Exploring an antibody interface with an excisionase-family DNA-binding domain

The starting design is an antibody Fv modelled against a bacterial DNA-binding domain of the excisionase family. Its light chain (LC) meets a positively charged helix, while its heavy chain (HC) reaches the neighbouring loop and the C-terminal tail. All structures and outcomes here are computed predictions, and no binding has been measured.

Target: MNDGLNVTQKKERQSFGTSGHEEKNRVSRMVPRIGMTIDETADYTGIGRTTLRHLIRSGKIPTLKIGRKTIIRVDTMEYFLKINEGLNLLDNDEVRAVK

Starting design: VH: EVQLQESGPSLVKPSQTLSLTCSVTGDSIDDHLWSWIRKFPGNKLEYMGYINYQGGAYYHPSLKSRISITRDTSKNQYYLQLNSVTTEDTATYYCARFDGSYWGQGTSVTVSS VL: DIVLTQSPATLSVTPGDSVSLSCRASQSIEDDLHWYQQKSHESPRLLIKYAKTLVSGIPSRFSGSGSGTDFTLSINSVETEDFGMYFCQQQFDDPWTFGGGTKLEIK

Co-folded model of the target and the binder:
Amino acid sequence: MNDGLNVTQKKERQSFGTSGHEEKNRVSRMVPRIGMTIDETADYTGIGRTTLRHLIRSGKIPTLKIGRKTIIRVDTMEYFLKINEGLNLLDNDEVRAVK
Amino acid sequence: EVQLQESGPSLVKPSQTLSLTCSVTGDSIDDHLWSWIRKFPGNKLEYMGYINYQGGAYYHPSLKSRISITRDTSKNQYYLQLNSVTTEDTATYYCARFDGSYWGQGTSVTVSS
Amino acid sequence: DIVLTQSPATLSVTPGDSVSLSCRASQSIEDDLHWYQQKSHESPRLLIKYAKTLVSGIPSRFSGSGSGTDFTLSINSVETEDFGMYFCQQQFDDPWTFGGGTKLEIK
């Protein structure tokens, strides 16, 4: 799998309110993000982009492809962090893979 | 000690299907991702694809229509199937662990009538 | 496709010489460049991962440098067992590709 950085998108998205109408209770539902680019994963987790790419290449973090873009699920990363609590993520031999 | 060994025919006729087996010892194939790579005459290497933890596979785009990588965890083996071969598929075929740390010895396959 | 161009195609040296092998990518691949050695009738052996990280068990006379598009594998004081083919490889973008190789041979 190609897990390179050629599809990095570093954006903080802001939702603005409605079209200027004063409507009580027409709050837009925010759909939680469930898939992330590598850059978004770095922002979300605090793990450097380079470290994430290395973890992906060693098979520790599963990914999805949308065309050529690499996507990592939020639940994957949250579980990855949980099962590796207390471990040094730079010590590849001790890092536990998400299967 | 992790060891990988390719097996299969050394001669396949054009239009037939090439089928290779990689037998893994010293490691469980459930615990890693596994790859197929080939080297053509003239020392050109091509990454063919790999199989993930769930048995899903990734394939080189140019091979996608005729390649299949599968596994049998009970035998600790994974497989390459390449359909509709031509003489341009003549190569040495390697199985390897995804991280590049362990490779089989390679098996030479000639496609010839 | 990302093309990896290795140079020179052949490098003839005497044991004890120090050498540098070049790999140039057609676009930036950041640090996603890995070096393999392949001796005659053997399988590839991973030497360097991520441009600069020496693989465990590989002699310290091997080192890697570079990032972006220009990468170098260096061998300090070549030994007789070092002769063979050297390939660079990238997994930055589909399809994953290898360089054409550099043959290191005895002068």

Numbering is sequential along each chain. Binder residues carry HC or LC, and unlabelled residues belong to the target. Initially, LC E30 and LC D31 form salt bridges to the helix, several binder residues surround R57, and HC D31 pairs with K99. Each mutant is made from, and compared with, the best design so far.

What happens with HC Y50P and LC Y50N? The HC tyrosine has no steady target contact, while the LC tyrosine lies against H54 and R57 and hydrogen-bonds to the H54 backbone.

Result: Affinity is expected to fall sharply, and no reliable pose emerges. Asparagine probably cannot replace the ring's broad surface, though proline may also distort the heavy chain.

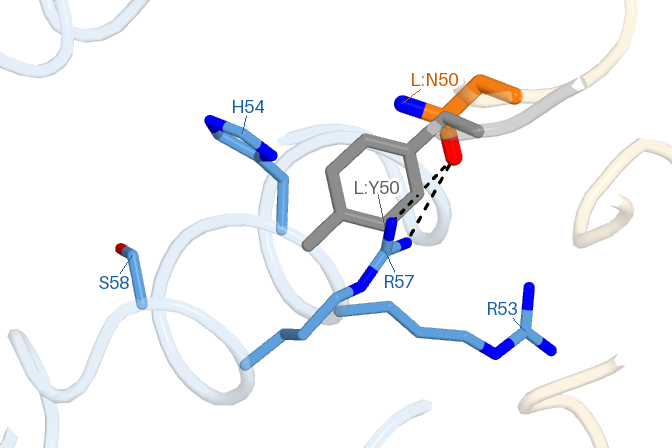
LC Y50N near R53, H54, R57 and S58, with the old side chain gray, the new one orange and target residues blue. The close-ups each come from a single predicted structure, whose polar contacts are dashed; the text counts only contacts that most of the models share.

How do HC F98H and LC D93Q fare? The phenylalanine rests against R57 and bonds to it through its own backbone, and the aspartate pairs with R68.

Result: This mutant is expected to reduce affinity. Its placement is uncertain, but a more polar ring or the lost charge could be responsible.

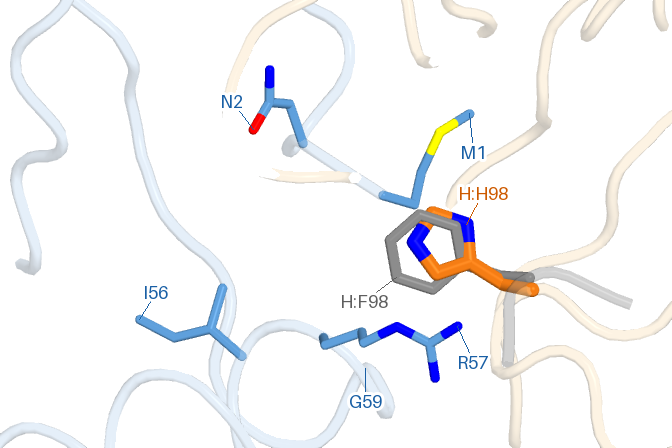
HC F98H near I56, R57 and G59.

What follows from LC Q91L and LC F92N? The glutamine touches and hydrogen-bonds to R57, while the phenylalanine makes no lasting target contact.

Result: The pair is expected to enhance affinity and is carried forward. The pose shifts, and both new residues hydrogen-bond to R57 through their backbones. HC F98 loses its bond to R57 but meets S58, which also gains a bond from LC Y50. The benefit may come from this resettling as a whole.

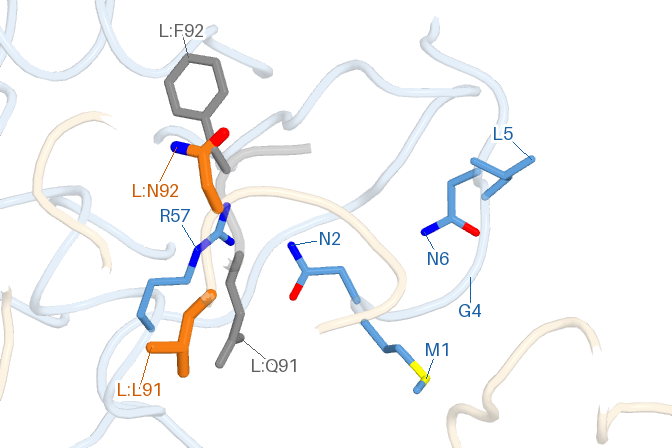
LC Q91L and LC F92N with R57 and the target's N-terminal residues.

What do HC Y53F and LC W96R do? The tyrosine lies against K99 and hydrogen-bonds to the G59 backbone, and the tryptophan only grazes R57.

Result: Enhanced affinity is expected, making this the best design so far. HC F53 contacts A97 and K99, and LC R96 bonds to the R57 backbone. R57 also gains a salt bridge with LC D32 and contact with LC L91, while HC D30 gains a backbone bond to K99. These additions seem to outweigh the lost G59 bond and a broken salt bridge between LC D94 and K65.

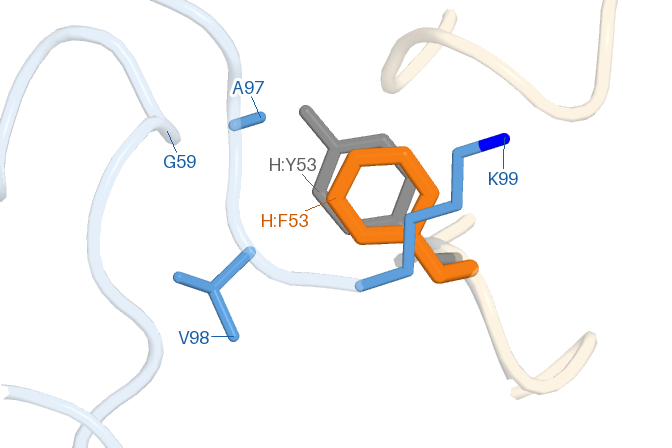
HC Y53F beside G59, A97, V98 and K99.

How does the design respond to HC D30Q and HC S101R? The aspartate has that backbone bond to K99, and the serine has no consistent partner on the target.

Result: These swaps are expected to enhance affinity, and both are kept. HC Q30 merely brushes K99, but HC R101 forms a salt bridge with the target's D93. That new charge pair is the likelier cause, although neither swap is tested alone.

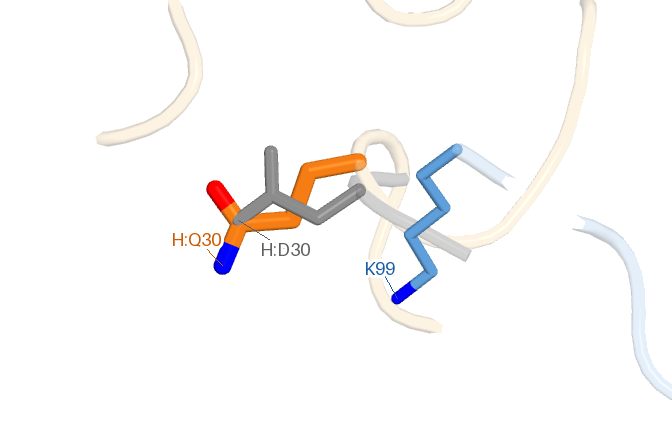
HC D30Q beside K99.

What about HC L33Y with LC D31N? The leucine skims G59, while the aspartate pairs with R53 and both touches and hydrogen-bonds to H54.

Result: A large reduction in affinity is expected. The tyrosine settles against G59 and the asparagine keeps an H54 bond, but the salt bridge disappears. LC D32 also stops resting against R53, so a weaker hold on this arginine is a plausible cause.

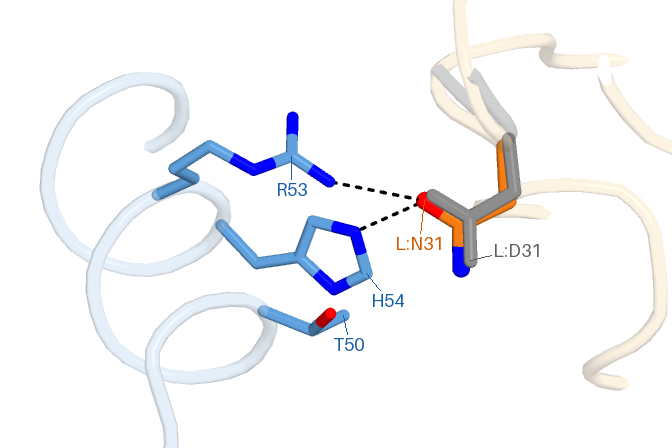
LC D31N near T50, R53 and H54, with the old binder laid onto the new pose.

Where do HC D31G and LC Y50G lead? The aspartate pairs with K99, and the tyrosine covers H54 and R57 while hydrogen-bonding to H54 and S58.

Result: The mutant is expected to reduce affinity greatly and cannot be placed reliably. Glycine has no side chain, so it presumably gives up both the charge pair and the ring's contacts.

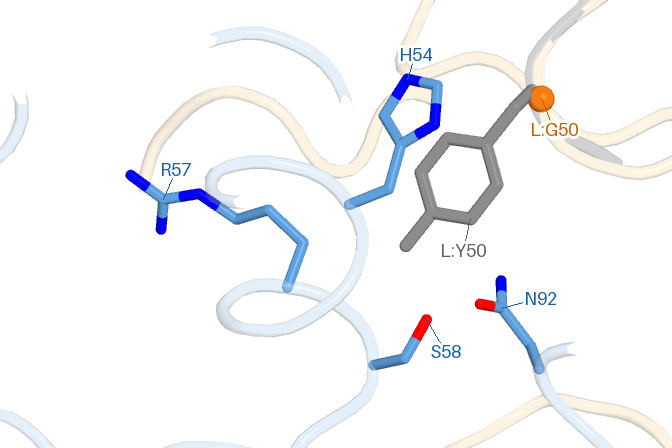
LC Y50G laid onto the earlier pose, near H54, R57 and S58.

What is the effect of HC F53W and LC D31S? The phenylalanine sits against A97 and K99, and the aspartate engages R53 and H54.

Result: Expected affinity drops steeply, with no settled pose. Serine lacks the charge that complements R53, and the larger ring may fit the tail poorly.

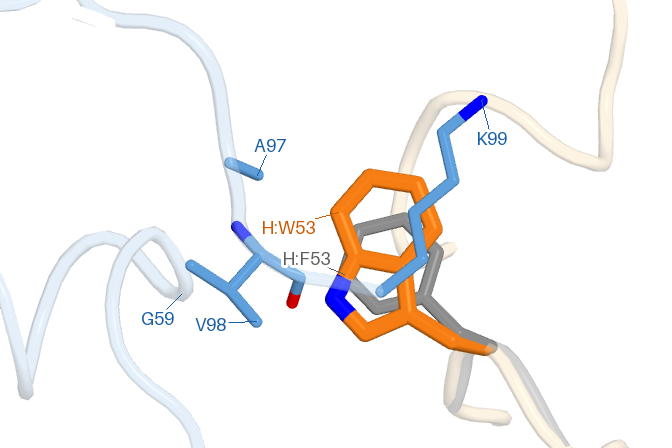
HC F53W laid onto the earlier pose, near G59, A97, V98 and K99.

What if HC F53W comes with HC D31Y instead? Both original residues contact K99, the aspartate through a salt bridge.

Result: This too is expected to reduce affinity substantially. In a shifted pose, the tryptophan spreads over G59, P62, V98 and K99, while the tyrosine hardly reaches R96 and A97. The K99 salt bridge goes, as do the links from HC Q54 to K99 and LC E30 to R49. Extra ring contact apparently cannot repay those losses.

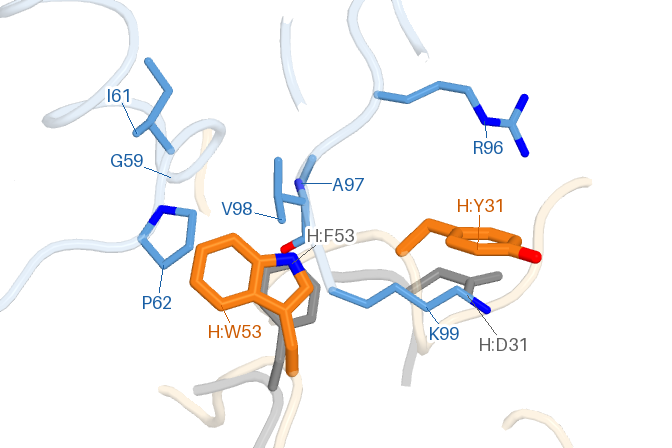
HC F53W and HC D31Y near G59, P62 and the tail from R96 to K99.

How do HC F98W and LC D32P perform? The phenylalanine now lies over S58 and G59, and the aspartate now leans on R53 and pairs with its charge.

Result: Much lower affinity is expected, and the pose is unresolved. Proline removes a charge and constrains the backbone, while tryptophan may crowd the target's loop.

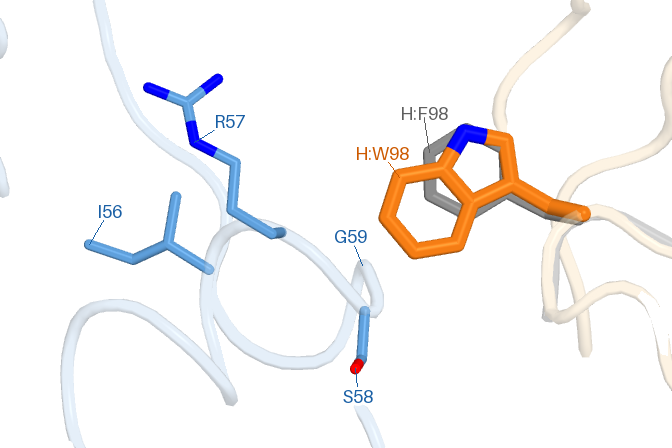
HC F98W laid onto the earlier pose, near I56, R57, S58 and G59.

What comes of HC F98R and LC D94Y? The ring covers S58 and G59, while the aspartate has only slight contact with R57.

Result: The swaps are expected to reduce affinity severely, leaving no trustworthy pose. Both make the binder more positive, which may be unfavorable near R57.

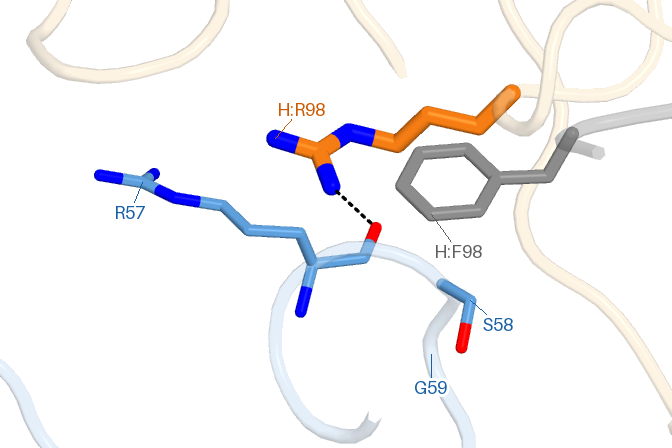
HC F98R beside R57, S58 and G59.

What changes with LC L91R and LC N92F? The leucine rests against R57, and the asparagine bonds to it through the binder's backbone.

Result: A major loss of affinity is expected, without a dependable pose. The new arginine may repel R57, and the restored phenylalanine may undo the earlier resettling.

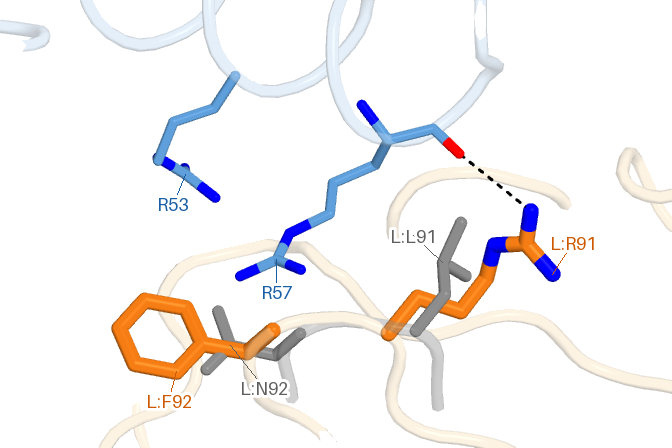
LC L91R and LC N92F near R53 and R57.

How do HC F53E and LC E30Q compare? The phenylalanine contacts A97 and K99, and the original glutamate bridges R49 and R53.

Result: Together they are expected to reduce affinity greatly. HC E53 only skirts the loop and tail. LC Q30 still touches and hydrogen-bonds to R53, but neutral glutamine forms neither salt bridge. Both ends of the interface probably loosen.

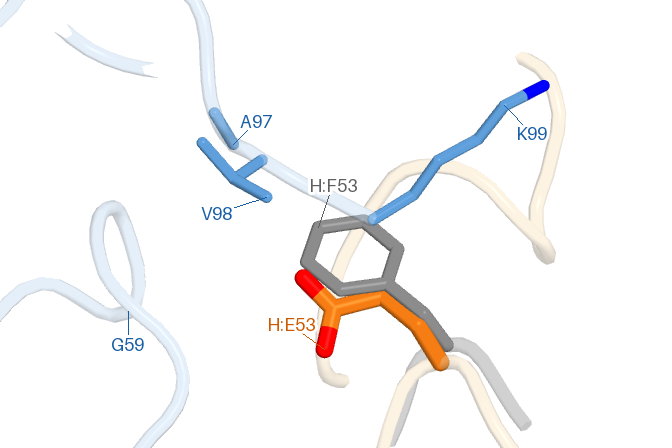
HC F53E near G59, A97, V98 and K99.

What happens with HC R101F and LC E30D? The arginine pairs with D93, and the glutamate with R49 and R53.

Result: Reduced affinity is expected. The phenylalanine finds no steady partner, and the aspartate holds R53 but misses R49, probably because it is one carbon shorter.

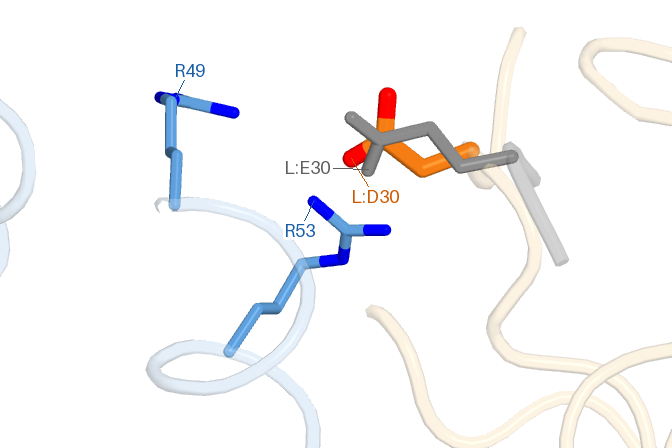
LC E30D beside R49 and R53.

What do HC F98P and LC R96N bring? The phenylalanine touches S58 and G59, and the arginine bonds to the R57 backbone.

Result: Affinity is expected to decline steeply, and the binder's position is unclear. Proline lacks the broad aromatic face, and asparagine may be too short to reach R57.

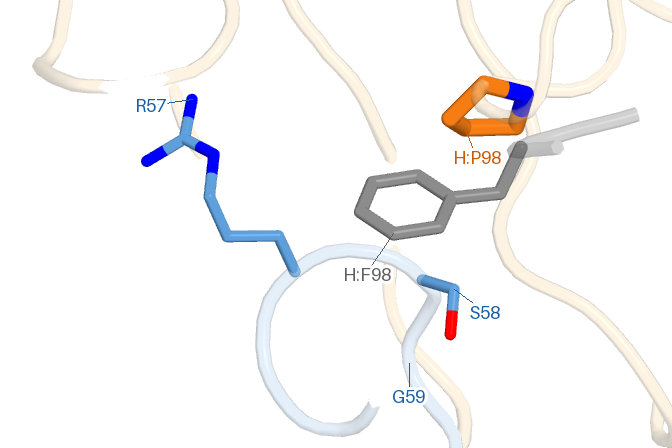
HC F98P near R57, S58 and G59.

How does HC D31Y fare with LC Y50I? The aspartate pairs with K99, and the original tyrosine spans H54, R57 and S58.

Result: This combination is expected to reduce affinity heavily and yields no convincing pose. The K99 charge partner is gone, and isoleucine, though hydrophobic, offers neither a flat ring nor a hydroxyl.

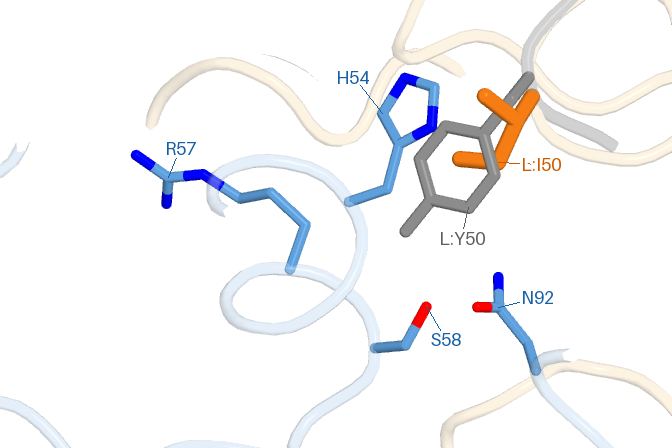
LC Y50I laid onto the earlier pose, near H54, R57 and S58.

What about HC F53L and HC R101F? The original residues touch A97 and K99, and pair with D93, respectively.

Result: Far weaker affinity is expected, with the pose left uncertain. The earlier mutant containing HC R101F suffered less, hinting that leucine is a poor substitute for the ring, although the accompanying swaps differ.

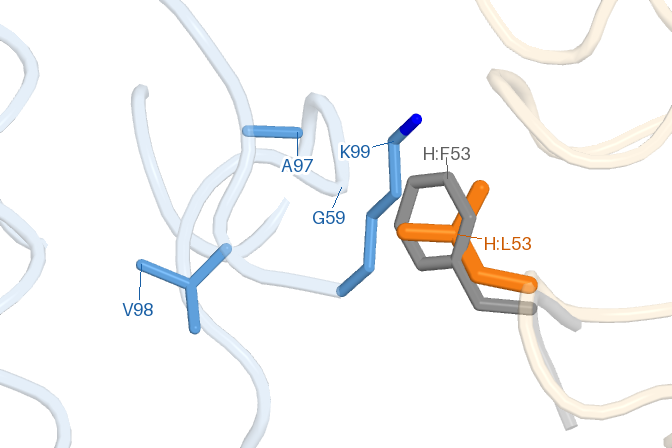
HC F53L laid onto the earlier pose, near G59, A97, V98 and K99.

What follows from HC D31E and LC D31E? The HC aspartate pairs with K99, and the LC aspartate engages R53 and H54.

Result: The pair is expected to reduce affinity sharply. Both glutamates retain those contacts, and only the packing of LC D32 against R53 is lost. Extra length may strain the fit, but the contacts do not explain so large a drop.

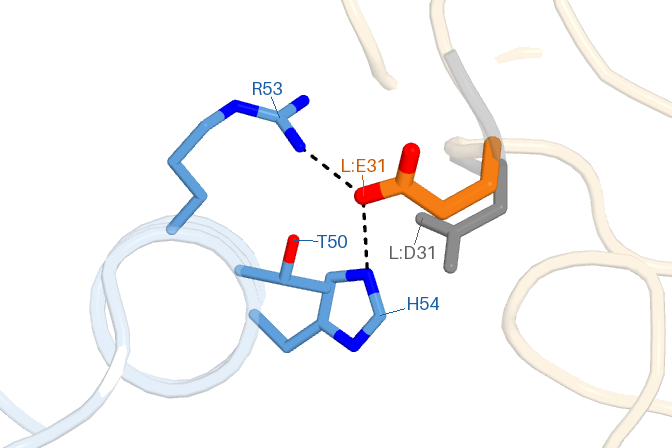
LC D31E beside T50, R53 and H54.

The best design overall carries HC D30Q, HC Y53F, HC S101R, LC Q91L, LC F92N and LC W96R. It is expected to enhance affinity greatly over the start, with moderate confidence in the modelled interface.

Final design: VH: EVQLQESGPSLVKPSQTLSLTCSVTGDSIQDHLWSWIRKFPGNKLEYMGYINFQGGAYYHPSLKSRISITRDTSKNQYYLQLNSVTTEDTATYYCARFDGRYWGQGTSVTVSS VL: DIVLTQSPATLSVTPGDSVSLSCRASQSIEDDLHWYQQKSHESPRLLIKYAKTLVSGIPSRFSGSGSGTDFTLSINSVETEDFGMYFCQQLNDDPRTFGGGTKLEIK

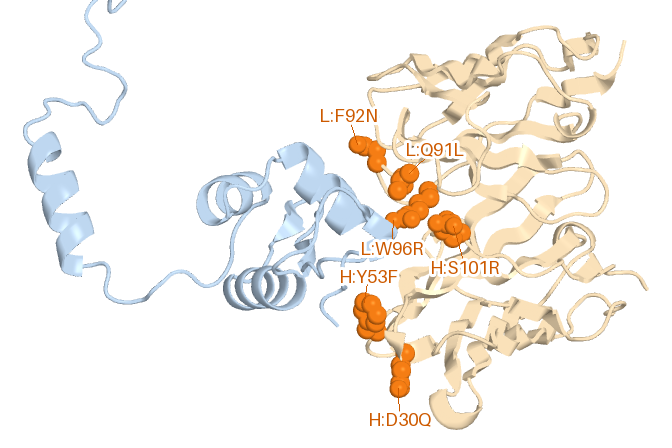
The final complex, with the target pale blue, the binder pale orange and side chains that differ from the start as orange spheres.

Because every swap comes in a pair, preferences at single positions remain inferences. For the helix's R49 and R53, the predictions favor an acidic cluster of LC E30, LC D31 and LC D32. Around R57, they favor hydrophobic contact from LC L91, hydrogen bonds from LC N92 and LC R96, and the ring of LC Y50, which also serves H54 and S58. Phenylalanines suit the loop at HC 98 and the tail at HC 53. K99 is met by HC D31 and HC Q54, while the target's acidic D93 is matched by HC R101 and LC K49.

The predictions disfavor neutralizing or resizing these acids, replacing these rings with larger or non-aromatic side chains, and putting arginine at HC 98 or LC 91. They favor side chains that match the target in length and shape as well as charge.